Interviewer: Which surface does this minibinder cover on elongation factor P lysine hydroxylase?

The target: MNSTHHYEQLIEIFNSCFADDFNTRLIKGDDEPIYLPADAEVPYNRIVFAHGFYASAIHEISHWCIAGKARRELVDFGYWYCPDGRDAQTQSQFEDVEVKPQALDWLFCVAAGYPFNVSCDNLEGDFEPDRVVFQRRVHAQVMDYLTNGIPERPARFIKALQNYYHTPELTAEQFPWPEALN

The starting binder: QPPPPLSPSQRRLRARLLNQLESYQEEYLRLRRENGSGSNSREIRRVKREFQQANLEYYRQFDDD

Co-folded model of the target and the binder:
Amino acid sequence: MNSTHHYEQLIEIFNSCFADDFNTRLIKGDDEPIYLPADAEVPYNRIVFAHGFYASAIHEISHWCIAGKARRELVDFGYWYCPDGRDAQTQSQFEDVEVKPQALDWLFCVAAGYPFNVSCDNLEGDFEPDRVVFQRRVHAQVMDYLTNGIPERPARFIKALQNYYHTPELTAEQFPWPEALN
Amino acid sequence: QPPPPLSPSQRRLRARLLNQLESYQEEYLRLRRENGSGSNSREIRRVKREFQQANLEYYRQFDDD
């Protein structure tokens, strides 16, 4: 069934797109995500996603697609982890930098036929994010990508997902405006 | 469509943040070698947190698609 989604499929698709040209492979990790540049012991770059979750792998691929060449030469621990929670200003800063990666998440999910949910939770902090407001910012970024162009790496991965899962070309109608439910 | 060129002050900030991130990477690798895989949790978590703060600032300022 092509509607069944397993992270091993993402490993196969990603590596077919990027193992040769970018010397980069998607790797299932344990507890925490990390990006590791090639070194003397492992001669390829590694995107390590946590817990074997399909959505986690998608999200790490999205961050990799945002990272420029200078950043891809360094270890990257991400920025989404905040053990003491985020106050309103820190949450706003986090949301600002998450708009583009989560817009790519949405594009990738639709290309794969997989349900999309924004991730802006602040489970350990006192400030509660407005999920609909954030998702509307993400929606605007998706529209910008569809109108003005999707960068090379994410565009290649979208095409590969569409081919693997037999999904149609992306159109604006596949990305409904987030409704205000609060 | 290519992004506009960085201003001189933006280039200096980018260079400072990249140097900071490289320093945290080197500290992380040193701590891993010195502490071994089983004893590195608190210092490694601190270095990762400091890295993540600088990393957040980098991505707030620079869009390097």

Designer: Its two helices cover the target loop around L74 to Y79, plus flanking helices carrying R71, Q93, V97 and K100. All structures and binding changes here come from a computational model, not from measurement.

Interviewer: Call the best design so far the parent. True or false: L18I/Y58E makes a weaker predicted binder.

Designer: True, far weaker. In the parent, first-helix L18 rests against target A70 and second-helix Y58 against target R71. The candidate cannot be placed reliably, so neither edit can be singled out. Both are dropped.

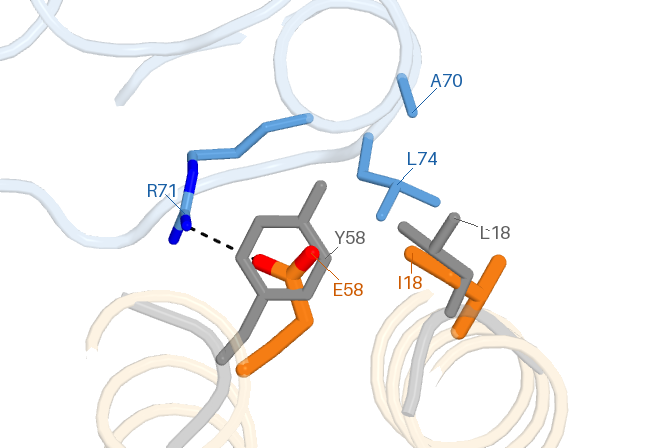
L18I/Y58E near target A70, R71 and L74, with old side chains gray, new ones orange and target residues blue. In every panel, a dashed line is a polar contact in that particular model; some don't hold up in repeat predictions, and the text doesn't count them.

Interviewer: What does R60L do to binding strength?

Designer: Predicted strength increases, and this becomes the parent. Leucine keeps arginine's second-helix contacts with target Q93 and V97, while binder Q52 gains a hydrogen bond to the target's Y81 backbone. A shorter, uncharged side chain may fit this spot better.

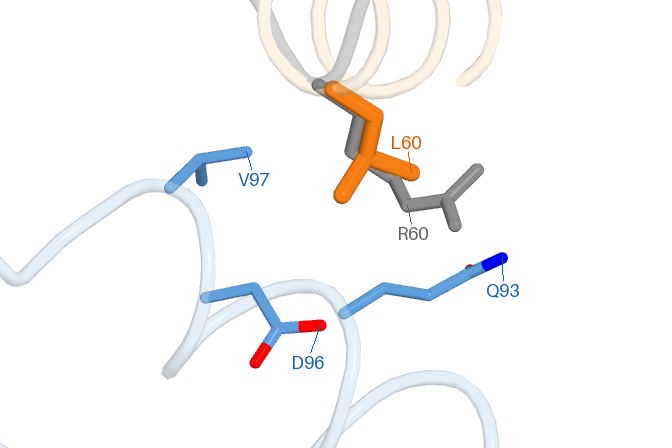
R60L beside target Q93, D96 and V97.

Interviewer: True or false: D63Q is expected to bind less tightly than the parent.

Designer: False; predicted binding is roughly equal, so the parent stays. This tail position trades a salt bridge with target K100 for packing against I66 and K100 and a hydrogen bond to V97's backbone. Binder D64 takes over the bridge, perhaps compensating.

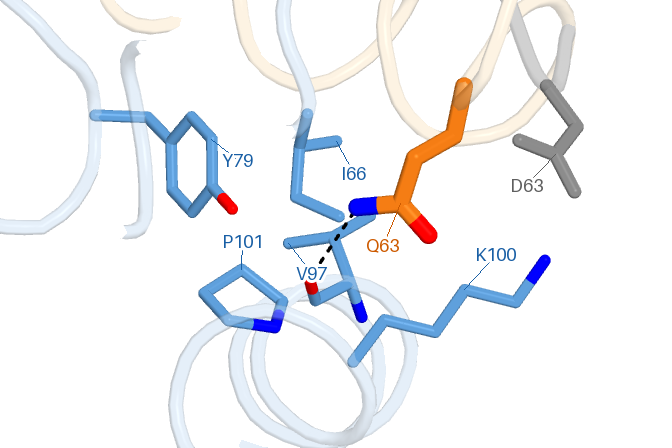
D63Q with target I66, V97 and K100.

Interviewer: Does Q52R undermine what the parent does well?

Designer: No, it builds on it in the model, and is kept. On the second helix, glutamine bonds to the backbone of target F77 and Y81. Arginine retains the F77 bond, lies against F77, Y79 and Y81, and forms a salt bridge with target E32. Its long, positively tipped chain seems suited to aromatic residues bordered by an acid.

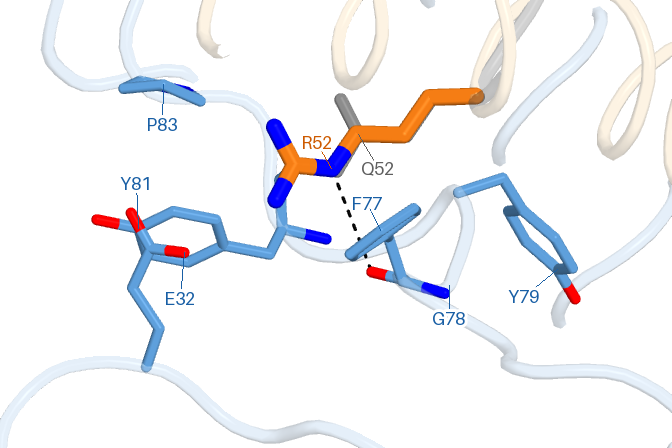
Q52R among target E32, F77, Y79 and Y81.

Interviewer: True or false: Y28W/D65Y weakens predicted binding.

Designer: False, the model has it stronger, and both edits carry forward. On the first helix, tyrosine touches only target F77, whereas the larger tryptophan also reaches I34, L36 and V75. The binder's last residue goes from no stable contact to grazing the target. The wider hydrophobic contact might help, but this pair cannot apportion credit.

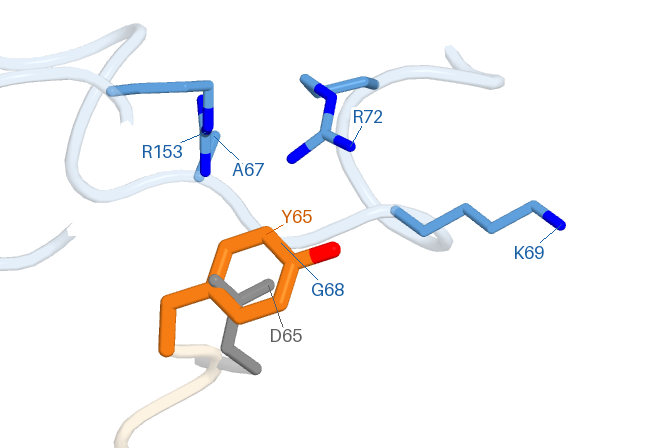
D65Y near target G68, K69 and R153.

Interviewer: Identify the impact of N55S/D63Q.

Designer: Computed binding strength increases, giving a new parent. Second-helix serine keeps asparagine's hydrogen bond to target R71 but loses the one to D76, and binder R52 gains a bond to the target's G78 backbone. Binder Q63 again passes the target K100 bridge to binder D64. D63Q alone changes little in an earlier parent, so the smaller serine, or the combination, probably matters.

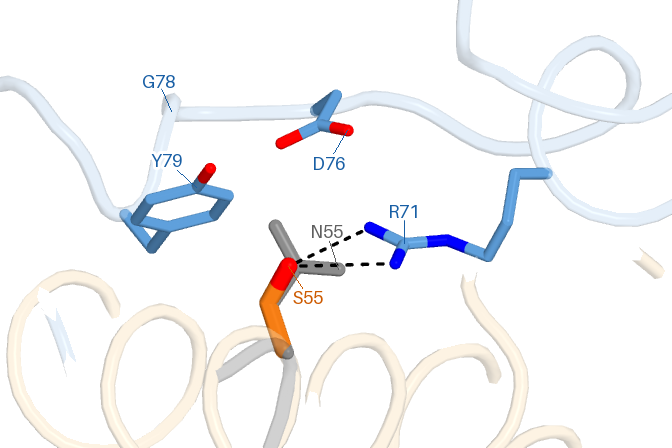
N55S beside target R71, D76 and G78.

Interviewer: True or false: the R52L candidate is modelled as binding less tightly.

Designer: True, its predicted grip is looser, and arginine stays. Leucine touches only target Y79, giving up the E32 salt bridge and the bonds to the loop's backbone. Hydrophobic contact alone apparently cannot replace that polar network.

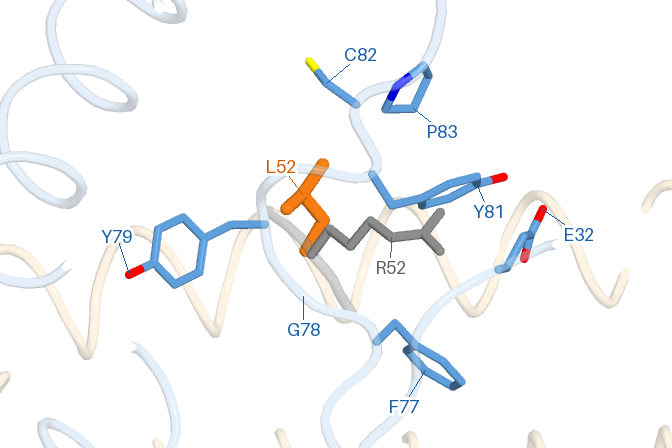
R52L with target E32, F77, Y79 and Y81.

Interviewer: Does D64G undercut the parent?

Designer: No, it keeps pace in the prediction, without replacing it. Glycine loses the tail's salt bridge to target K100 and only brushes I66 and G68, suggesting that the bridge contributes little.

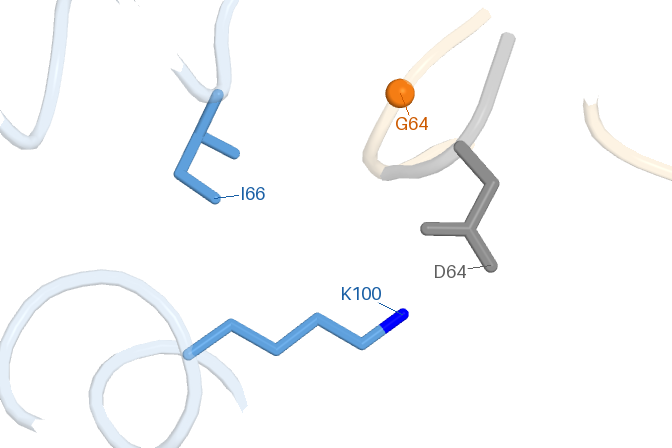
D64G near target I66 and K100.

Interviewer: True or false: Y59E makes the binder weaker in the model.

Designer: False; predicted binding hardly shifts, and the parent stands. On the second helix, glutamate replaces tyrosine's packing against target R71 with a salt bridge, still touching target Y79 and V97. Either a ring or an opposite charge seems an adequate partner for that arginine.

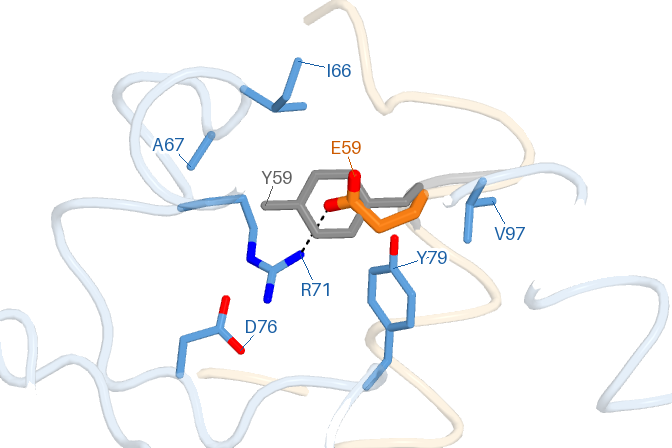
Y59E among target R71, Y79 and V97.

Interviewer: How does L56I/Q63W affect binding strength?

Designer: Predicted strength decreases, so neither is kept. Isoleucine on the second helix loses leucine's contact with target V97. The tail tryptophan reaches target H63, Y79 and P101 but forfeits glutamine's bond to the V97 backbone. Binder R52 also loses its bond to target F77. Altered branching, added bulk or both may disturb the fit.

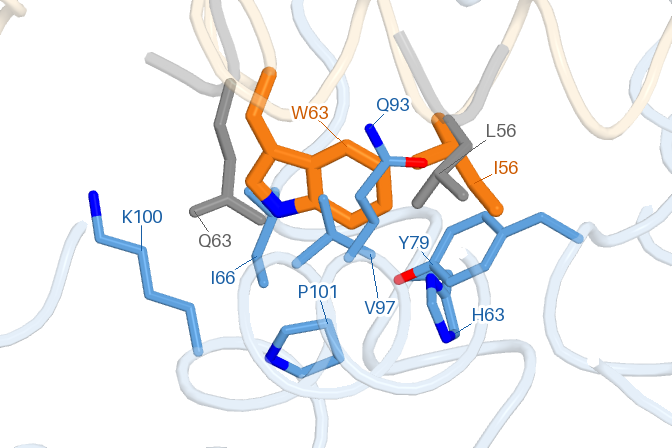
L56I/Q63W with target H63, Y79, V97 and P101.

Interviewer: True or false: Q25E has a looser predicted hold than the parent.

Designer: False; the two are computed to be about equal, and glutamine stays. Both first-helix side chains lie against target L74 and V75 and hydrogen-bond to V75's backbone, so the added charge appears unimportant.

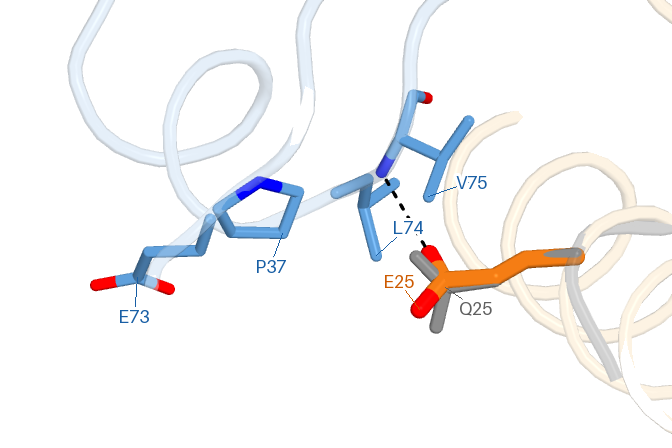
Q25E beside target L74 and V75.

Interviewer: Does F51H undermine the parent's interface?

Designer: No, modelled binding holds level, and the parent remains. Second-helix phenylalanine sits against target V75, D76 and F77. Histidine keeps the F77 contact and bonds to V75's backbone, possibly offsetting the reduced packing.

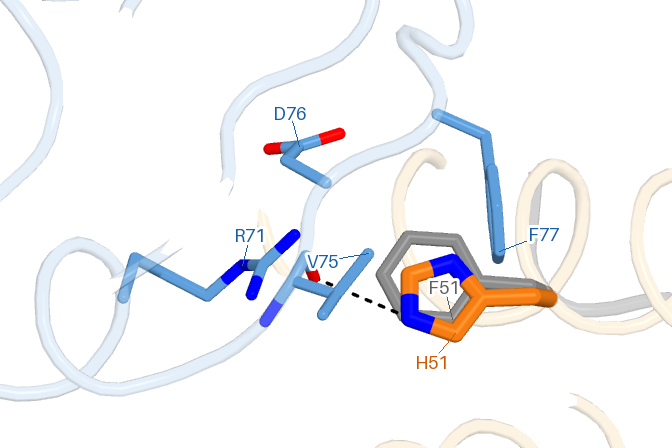
F51H with target V75, D76 and F77.

Interviewer: True or false: combining them as F51H/Y59E weakens predicted binding.

Designer: False; the prediction scarcely moves, so neither is adopted. Histidine again bonds to target V75's backbone and glutamate pairs with target R71. Even together, these polar contacts seem only to match the packing they replace.

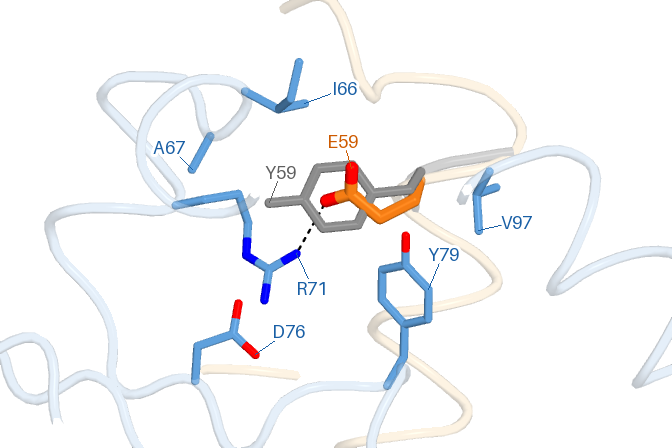
Y59E near target R71, D76 and Y79.

Interviewer: Identify the effect of L60N.

Designer: Expected binding strength is essentially unaffected, and leucine stays. Asparagine keeps contact with target V97 but not Q93. Since a polar residue serves too, the gain from R60L may owe more to removing arginine than to adding hydrophobicity.

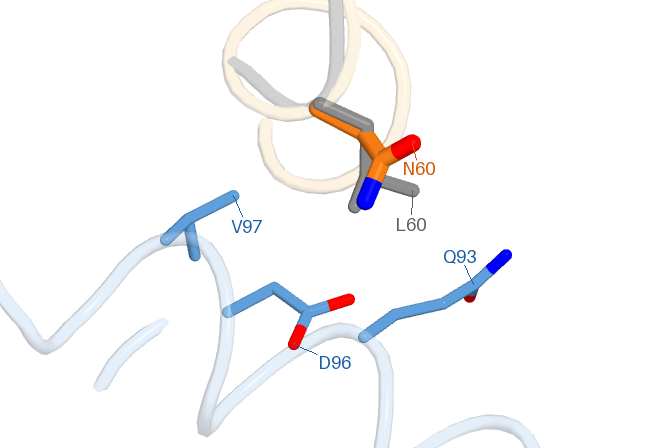
L60N beside target Q93, D96 and V97.

Interviewer: True or false: F51H/D64G is predicted to bind less tightly.

Designer: False; computed binding is similar, leaving the parent in place. Histidine makes its bond to target V75, and glycine gives up the bridge to target K100. Each edit is tolerated alone, and pairing them reveals no hidden cost.

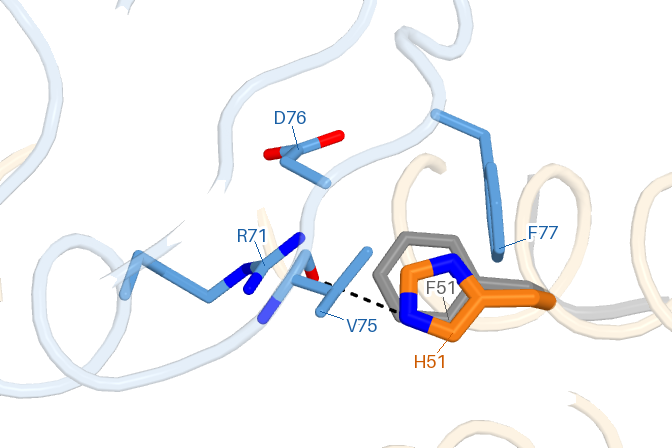
F51H near target R71, V75 and F77.

Interviewer: Does W28Y undermine what the parent achieves?

Designer: No, it keeps pace in the model, though tryptophan is retained. Tyrosine loses target I34, L36 and V75, touching only F77. The contacts do not explain why that costs so little, and it cautions against crediting tryptophan alone for the Y28W/D65Y gain.

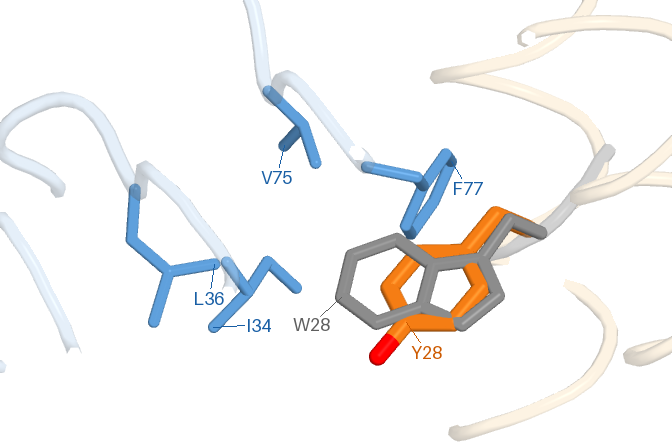
W28Y with target I34, L36, V75 and F77.

Interviewer: True or false: S55Y/Y58Q makes a weaker predicted binder.

Designer: True, much weaker, and the candidate is discarded. In the parent, S55 hydrogen-bonds to target R71 and Y58 leans against it. No dependable bound arrangement emerges after the edits. Crowding at position 55, loss of the ring at 58 or both could be responsible.

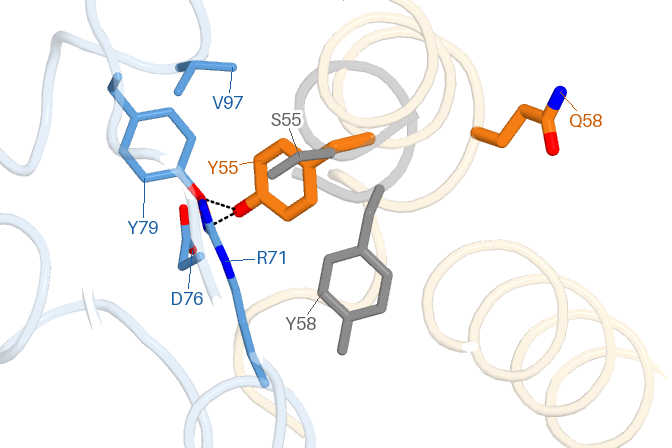
S55Y/Y58Q near target R71, D76 and Y79.

Interviewer: Which design comes out best overall?

Designer: The one carrying Y28W/Q52R/N55S/R60L/D63Q/D65Y. It is predicted to bind far better than the start, with a confidently modelled interface.

Its sequence: QPPPPLSPSQRRLRARLLNQLESYQEEWLRLRRENGSGSNSREIRRVKREFRQASLEYYLQFQDY

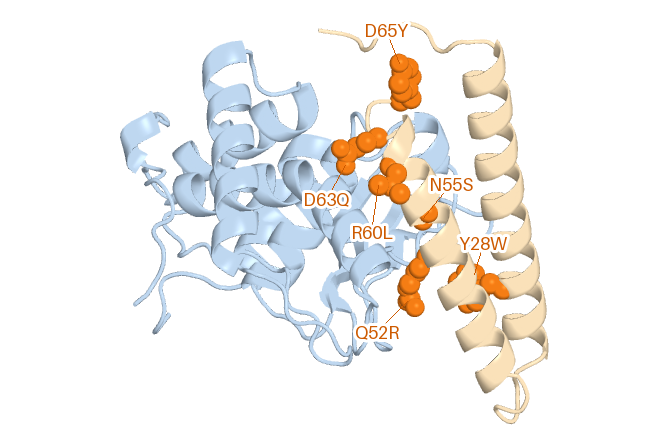
The final complex, with the target pale blue, the binder pale orange and side chains that differ from the start as orange spheres.

Interviewer: What does this target want from a binder?

Designer: The predictions favor arginine at binder position 52, reaching target E32 and the backbone of F77, G78 and Y81. Around target R71, they favor a small hydrogen-bonding residue at binder 55 and tyrosine at 58, and against target Y79, Q93 and V97, leucine at binder 56. Those three preferences rest on paired edits. At binder 60, leucine or asparagine appears preferable to arginine.

Other binder positions allow more choice: tryptophan or tyrosine at 28, phenylalanine or histidine at 51, glutamine or glutamate at 25, and tyrosine or glutamate at 59. The tail's salt bridge looks optional. The predictions argue against leucine at 52, against isoleucine at 56 with tryptophan at 63, and most strongly against the paired edits that remove the binder's Y58.